Side-chain swaps in a minibinder against a Teredinibacter turnerae putative lipoprotein

The target is a putative lipoprotein from Teredinibacter turnerae: MKPKLLLLTALPAVLLSACGGGTVDSSDLKTEGIHATIRIYAVGNKTDVDVRLTAGGPNGSDVELTSDELLYATAYGNIQKLEREPQAFGLFDSYITSFTDNIPGETIDIIFMRPNDADAPESYVVVPPKVNFVSHSPTTKHSVSIDEDINVSWEKNYSGSITVNTGLSCTYMSTSNSYYFEEEITDTGSYNSFNFAELLDNELPHEDSSCSGKLRVSRIVEGVLDSHYDGGNIKIEQYAELEFNVDYYPL

The starting binder is: MKILESIKRDYKKAIKIYKKAKTKEQKYNVLKNFLKWAKFWLYGSEYKEEEREKYIEERTKKLLKQLE

This is the structural model for those sequences.
């Protein structure tokens, strides 16, 4: 009689990953014990896919897939296998791929196939309309003063909300200060009277810092995650961004 | 090296600073600041601040060891 209760070994492995942190092998996990955070980034003519699999919730141990498991994406008539990010600056133990296209209205599917456990083949998003900047002041590519007002406008071609992310990074002698803010707004087609000084807090940059700033306008759409996962979500961010050299001086 | 296009430019900037850093502490700080920056541009405000900091510190140590 074959052992019918080997399921018990899977439960202890999931619990052990919660105690140990770091990474856990997928061979120790049922698909229903895997949390999936799927992020897709569309900009210009490119689409990045980032899949983070964890055991024990969204901040649990990262899952290492076996060589027999397949994680892939289909988009724009193409298929791309996701690869673990080797030497990935250690940013995330994610599986990633990219497409050299960005076509609004298309469906992107994320498919996870396992030889010895349930598959998770039915995660998807629909690509939202592109963000197309119409104008901005001051003009980009050059320096702005940290207290100089910035105005941007874009084509209103989407009925959902807009997320504006702004950030300032200042560096002096290999020391960095970073400041950032995220705001969800109604899509009026513009974002006005912003300046990078608004991001500063009580921990000011060194007075001789070299600073750069970024303003991103995004449409973020949640898709449908395959129900075999232990929760998570799938989102696509269609965006455009501006980068500035920011002239910093103590205010 | 395969890296998301959405953070590739910021990665290259961070590596330039990392290579110029003189001490292990400076190298650690460069990598930590890059990881915090990249996480913001990838995830925004989705994660709790406390969980972000501990996670970033652990990832920074791992990355520093990998680059040694």
């Amino acid at each position: 009689m074959k052992p019918k209760l080997l399921l018990l070994t899977a439960l202890p492995a999931v619990l052990l990953s919660a105690c140990g942190g770091g990474t856990v092998d997928s061979s120790d996990l049922k698909t229903e014990g895997i949390h999936a955070t799927i992020r897709i980034y569309a900009v210009g003519n490119k689409t990045d896919v980032d899949v983070r699999l964890t055991a024990g919730g969204p901040n649990g141990s990262d899952v290492e897939l076996t060589s027999d498991e397949l994680l892939y994406a289909t988009a724009y008539g193409n298929i791309q296998k996701l690869e673990r990010e080797p030497q990935a600056f250690g940013l995330f133990d994610s599986y990633i791929t990219s497409f050299t296209d960005n076509i609004p209205g298309e469906t992107i599917d994320i498919i996870f196939m396992r030889p010895n456990d349930a598959d998770a083949p039915e995660s998807y998003v629909v690509v939202p309309p592109k963000v197309n900047f119409v104008s901005h002041s001051p003009t980009t590519k050059h320096s702005v003063s940290i207290d100089e007002d910035i105005n941007v406008s874009w084509e209103k071609n989407y009925s959902g909300s807009i997320t504006v992310n702004t950030g300032l990074s200042c560096t002096y002698m290999s020391t960095s200060n970073s400041y950032y803010f995220e705001e969800e707004i109604t899509d009026t087609g513009s974002y006005n009277s912003f300046n990078f000084a608004e991001l500063l807090d009580n921990e000011l940059p060194h007075e001789d810092s070299s600073c750069s700033g970024k303003l991103r306008v995004s449409r973020i759409v949640e898709g449908v995650l395959d129900s075999h996962y232990d929760g998570g979500n799938i989102k696509i961010e269609q965006y455009a961004e501006l980068e500035f050299n920011v002239d910093y001086y103590p205010l | 090296m395969k890296i998301l296009e959405s953070i590739k430019r910021d990665y290259k900037k961070a590596i330039k600073i990392y290579k110029k850093a003189k001490t292990k502490e400076q190298k650690y700080n460069v990598l930590k600041n890059f990881l915090k920056w990249a996480k913001f541009w990838l995830y925004g405000s989705e994660y709790k601040e406390e969980e972000r900091e501990k996670y970033i510190e652990e990832r920074t140590k791992k990355l520093l060891k990998q680059l040694e």

All structures and outcomes here come from computer predictions, and none has been measured in an experiment.

Q: What does V30N+L42I do to the starting binder?

A: It is predicted to bind far worse. Binder Val30 originally rests against target Ser174, while binder Leu42 meets target Tyr41 through packing and a backbone hydrogen bond. The variant has no reliable placement, so its contacts are unknown, and neither swap can be blamed alone.

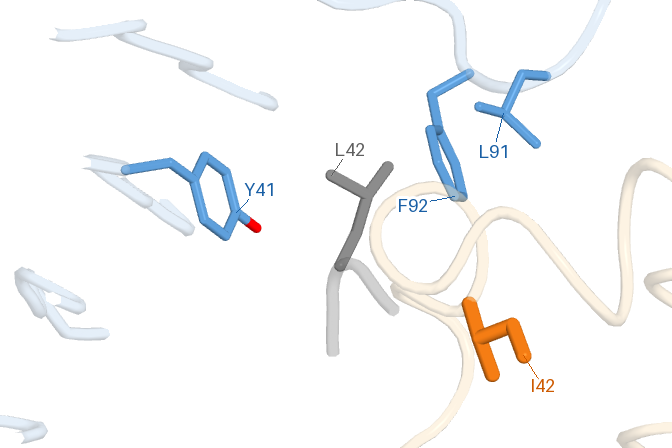
L42I is overlaid on the earlier pose near target Tyr41, Leu91 and Phe92, with the old side chain gray, the new one orange and target residues blue. Only one of the repeated predictions is pictured each time, with dashes for its possible hydrogen bonds; the text goes by what most predictions agree on, which may be fewer bonds.

Q: How does I17L, in the first helix, compare with the start?

A: The result is a predicted loss. Binder Ile17 sits against target Thr171 and Ser174, whereas leucine only grazes Thr171 and Ser176, and the binder shifts. Isoleucine's branching near the backbone may fit this surface better.

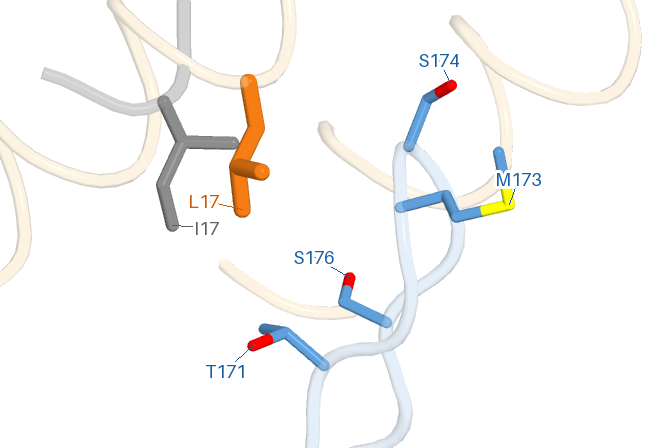
I17L is shown with target Thr171, Ser174 and Ser176.

Q: What follows from R9V, in the same helix?

A: The calculation strongly disfavors it. Binder Arg9 forms a salt bridge with target Glu243, which a short, uncharged valine cannot reproduce. That is a plausible cause, though the variant cannot be placed with confidence.

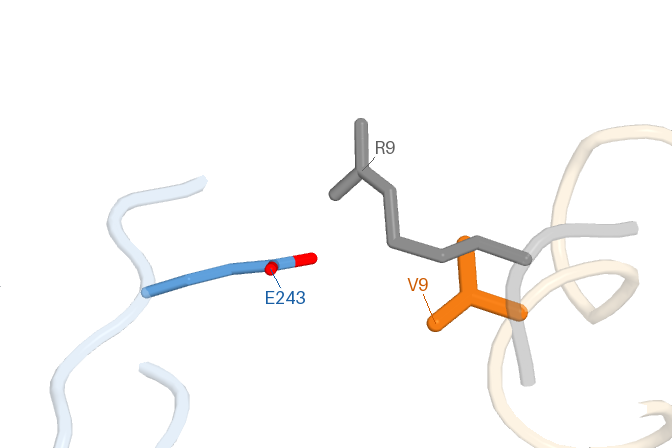
R9V is shown beside target Glu243.

Q: How does the loop after the second helix respond to G44H?

A: This step brings a large predicted loss, with no dependable pose. Binder Gly44 only brushes target Glu182. Histidine may crowd the site, or the loop may need a backbone shape that glycine adopts more easily.

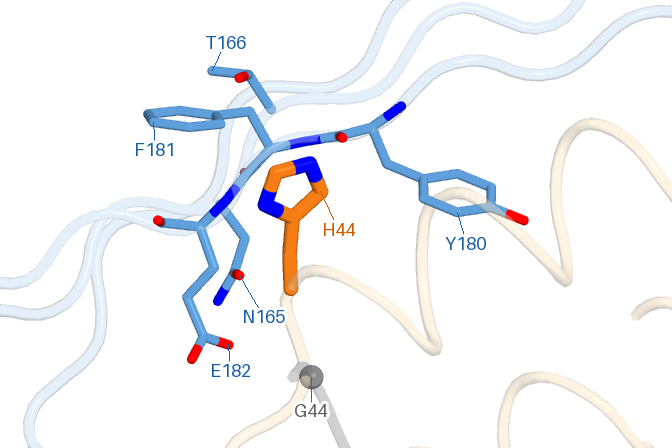
G44H is overlaid on the earlier pose near target Asn165, Tyr180 and Glu182.

Q: What is the effect of L4F, early in the first helix?

A: It is predicted to bind better and replaces the start as the current lead. Binder Phe4 keeps leucine's contacts with target Asp48, Asp50 and Ile96 and also reaches Phe89, so the larger ring may cover more surface. Elsewhere, binder Tyr43 gains a hydrogen bond to target Asp50, while some contacts near the binder's N-terminus disappear.

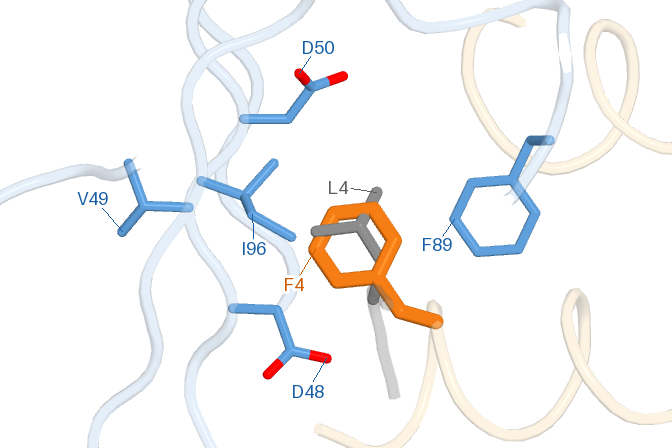
L4F is shown among target Asp48, Asp50, Phe89 and Ile96.

Q: How does K20N fare against the current lead?

A: It is disfavored. Binder Lys20 lightly touches target Ser174, and the shorter, neutral asparagine has no lasting partner. Binder Ile7 also leaves target Phe89, but other contacts form, so the cause is unclear.

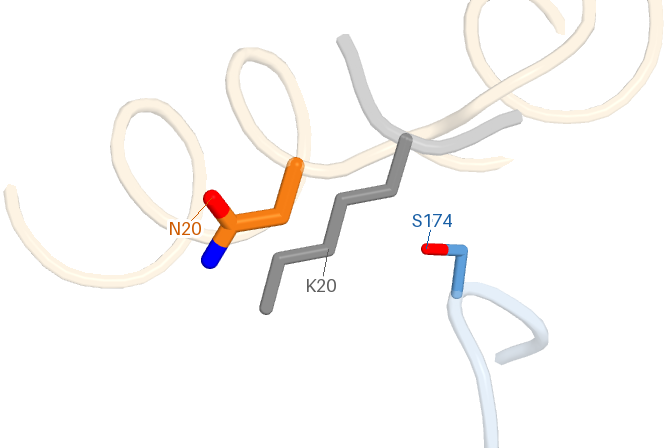
K20N is shown near target Ser174.

Q: What happens with Q66S, late in the third helix?

A: The variant is predicted to bind worse. Binder Gln66 just reaches target Gln87, whereas serine makes no stable contact. Binder Trp37 also loses touch with target Ser178, though these small changes offer only a weak explanation.

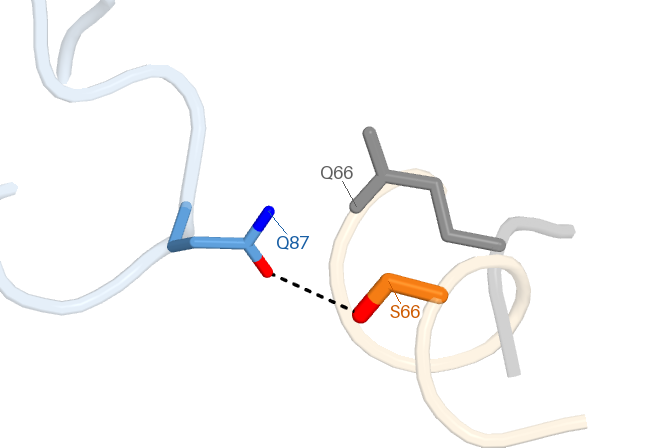
Q66S is shown near target Gln87.

Q: What does Y55I+E58K do in that helix?

A: Predicted binding stays about the same, and the pair is not kept. Binder Tyr55 hydrogen-bonds to target Arg52 and the Leu91 backbone, while isoleucine, lacking a hydroxyl, lies against target Asn59. Binder Lys58 settles on target Gly20, which Glu58 only skimmed. The effects may offset each other.

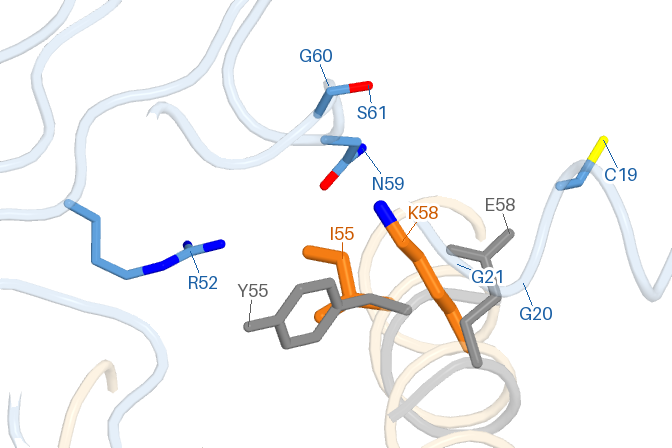
Y55I+E58K is shown with target Gly20, Gly21, Arg52 and Asn59.

Q: Where does K39H, in the second helix, rank?

A: It gives a predicted gain and joins L4F in the current lead. Binder Lys39 leans on target Leu91, yet histidine only grazes Leu91 and Phe92, so direct contact does not explain the result. The benefit may be indirect: binder Glu49 and Lys62 gain hydrogen bonds to target Tyr180 and the Gly21 backbone, respectively, although other contacts lapse.

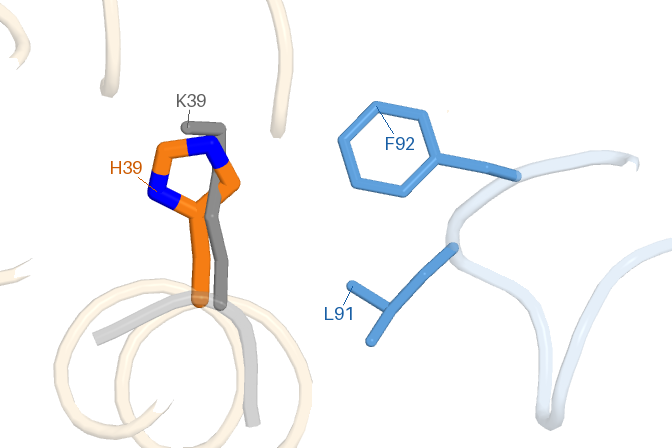
K39H is shown beside target Leu91 and Phe92.

Q: What comes of A38E+F40I, on either side of that position?

A: The calculation disfavors the pair. Binder Phe40 spreads across target Asn165, Tyr180, Phe181 and Glu182, and isoleucine retains only Tyr180. Binder Glu38 presses a charged side chain against nonpolar target Leu91, which alanine scarcely reached. Either swap could account for the loss.

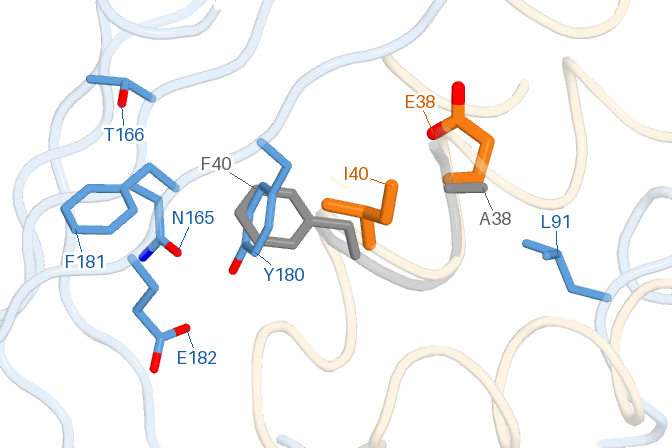
A38E+F40I is shown with target Leu91, Asn165, Tyr180, Phe181 and Glu182.

Q: How does W41D compare with the current lead?

A: It is predicted to bind much worse. Binder Trp41 covers target Asn165, Thr166, Gly167, Lys214 and Arg216. Aspartate keeps the backbone hydrogen bond to Arg216 and forms salt bridges with both basic residues, but gives up the packing and approaches negatively charged target Glu241. Charge pairing apparently cannot replace the broad ring.

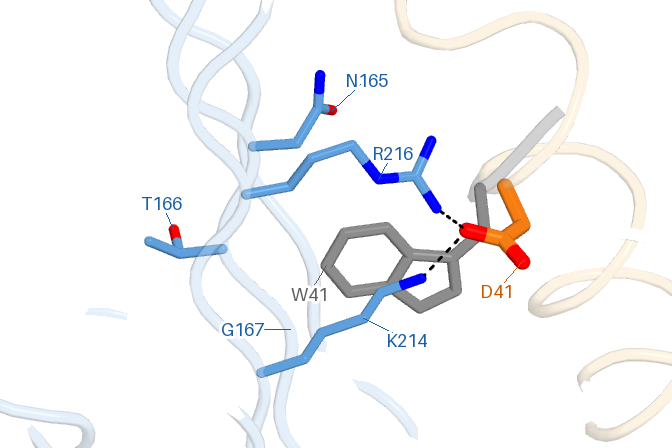
W41D is shown among target Asn165, Gly167, Lys214 and Arg216.

Q: What does L35M change in the second helix?

A: The prediction is essentially unchanged, and leucine stays. Both side chains nestle against target Gly90 and Leu91, which suggests that either nonpolar chain suits this spot.

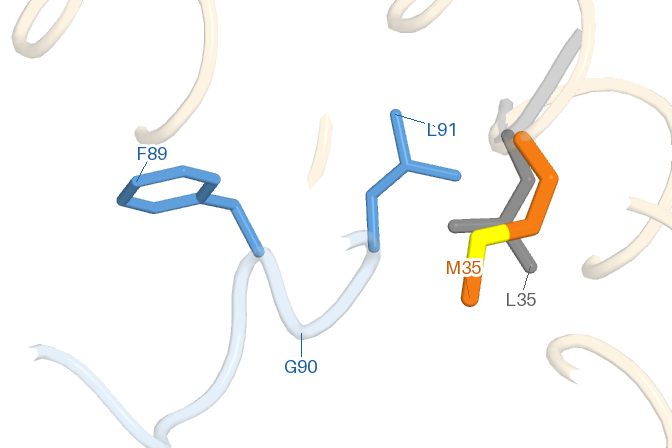
L35M is shown with target Phe89, Gly90 and Leu91.

Q: How does Q26N fare, earlier in that helix?

A: The calculation has no clear preference, so the swap is set aside. Binder Gln26 rests on target Ser174, and the shorter asparagine hydrogen-bonds to it, apparently an even trade.

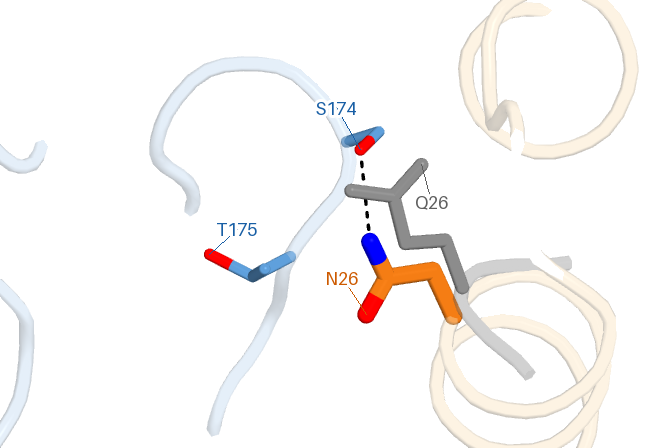
Q26N is shown beside target Ser174 and Thr175.

Q: What results from K2G+Q26L?

A: The pair is favored by the calculation and enters the current lead. Binder Lys2 lies against target Lys46, so glycine may relieve repulsion while lightly touching target Val43, Lys46, Asp48 and Tyr239. Binder Glu5 now forms a salt bridge with that lysine. Meanwhile, binder Leu26 keeps glutamine's contact with target Ser174, and binder Asn29 gains a hydrogen bond to the target Ser176 backbone. Neither swap can be credited alone.

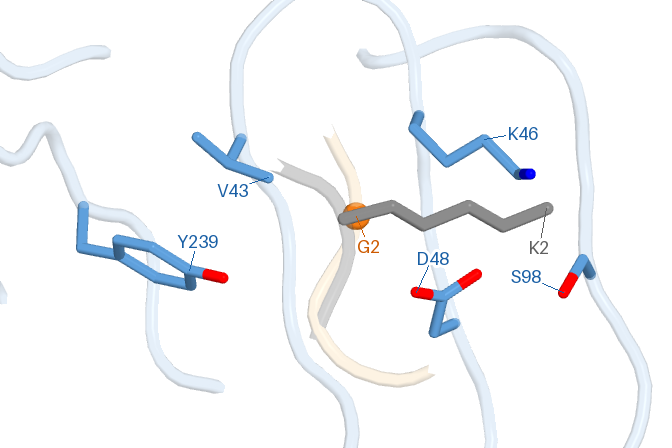
K2G is shown with target Val43, Lys46, Asp48 and Tyr239.

Q: What is the effect of F34G, in the second helix?

A: Predicted binding hardly moves, and phenylalanine is retained. Binder Phe34 touches target Phe89 in the starting design but has no persistent target contact in the current lead. Glycine has none either, which may explain the tolerance.

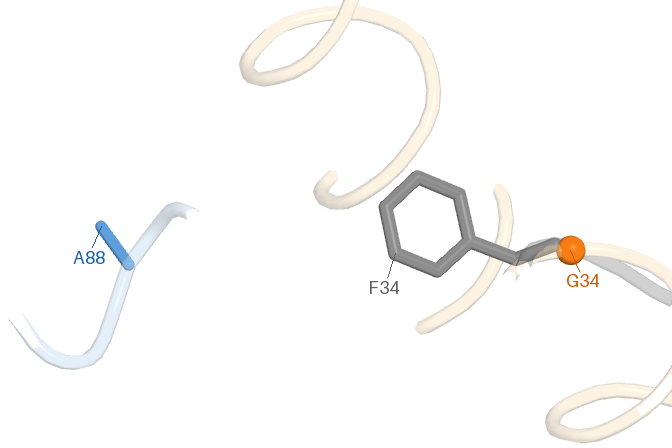
F34G is shown near target Ala88.

Q: How does F4Q compare with the current lead?

A: The two are about level in the calculation, so binder Phe4 stays. Glutamine preserves the backbone hydrogen bond to target Asp48 and the packing against Asp48 and Ile96. Its hydrogen bonds to the backbones of target Val49 and Thr97 may compensate for the ring's lost contacts with Val49 and Asp50.

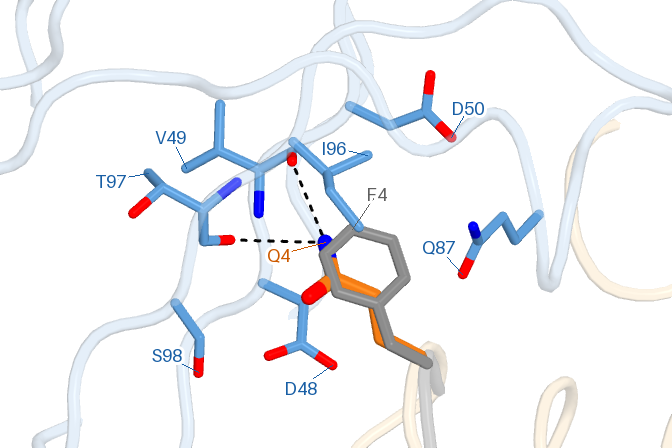
F4Q is shown among target Asp48, Val49, Ile96 and Thr97.

The best design carries K2G+L4F+Q26L+K39H and is predicted to bind far better than the start, with a confidently modelled interface: MGIFESIKRDYKKAIKIYKKAKTKELKYNVLKNFLKWAHFWLYGSEYKEEEREKYIEERTKKLLKQLE

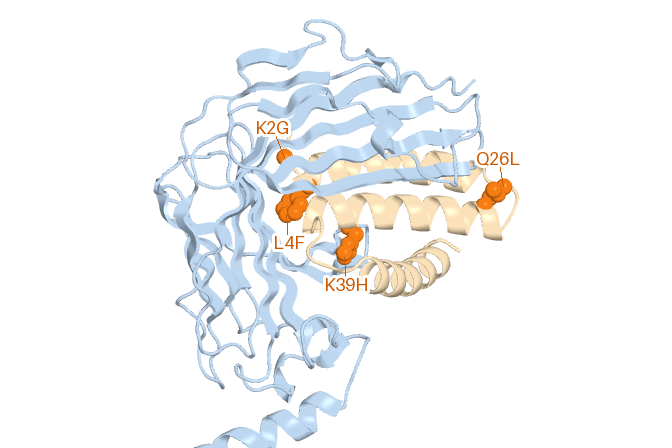
The whole complex is shown with the target pale blue, the binder pale orange and the side chains that differ from the start as orange spheres.

The predictions favor a binder that lays broad aromatic side chains across the target's strands: Trp41 over target Asn165 to Gly167, Lys214 and Arg216, and probably Phe40 over target Tyr180 to Glu182. Binder Trp37 covers target Gly167 to Ser169, though no swap tests it. Around these, the calculation prefers binder Arg9 opposite target Glu243, binder Ile17 against target Thr171 and Ser174, and glycine at binder position 44.

Elsewhere on the binder, position 4 accepts a phenyl ring or a hydrogen-bonding glutamine, position 35 takes leucine or methionine, and histidine is favored over lysine at 39. Gly2 and Leu26 are supported as a pair. The predictions argue against trading aromatic coverage for salt bridges, removing the long basic side chain at 9, or assuming that lightly engaged binder residues such as Lys20 and Gln66 can be shortened without cost.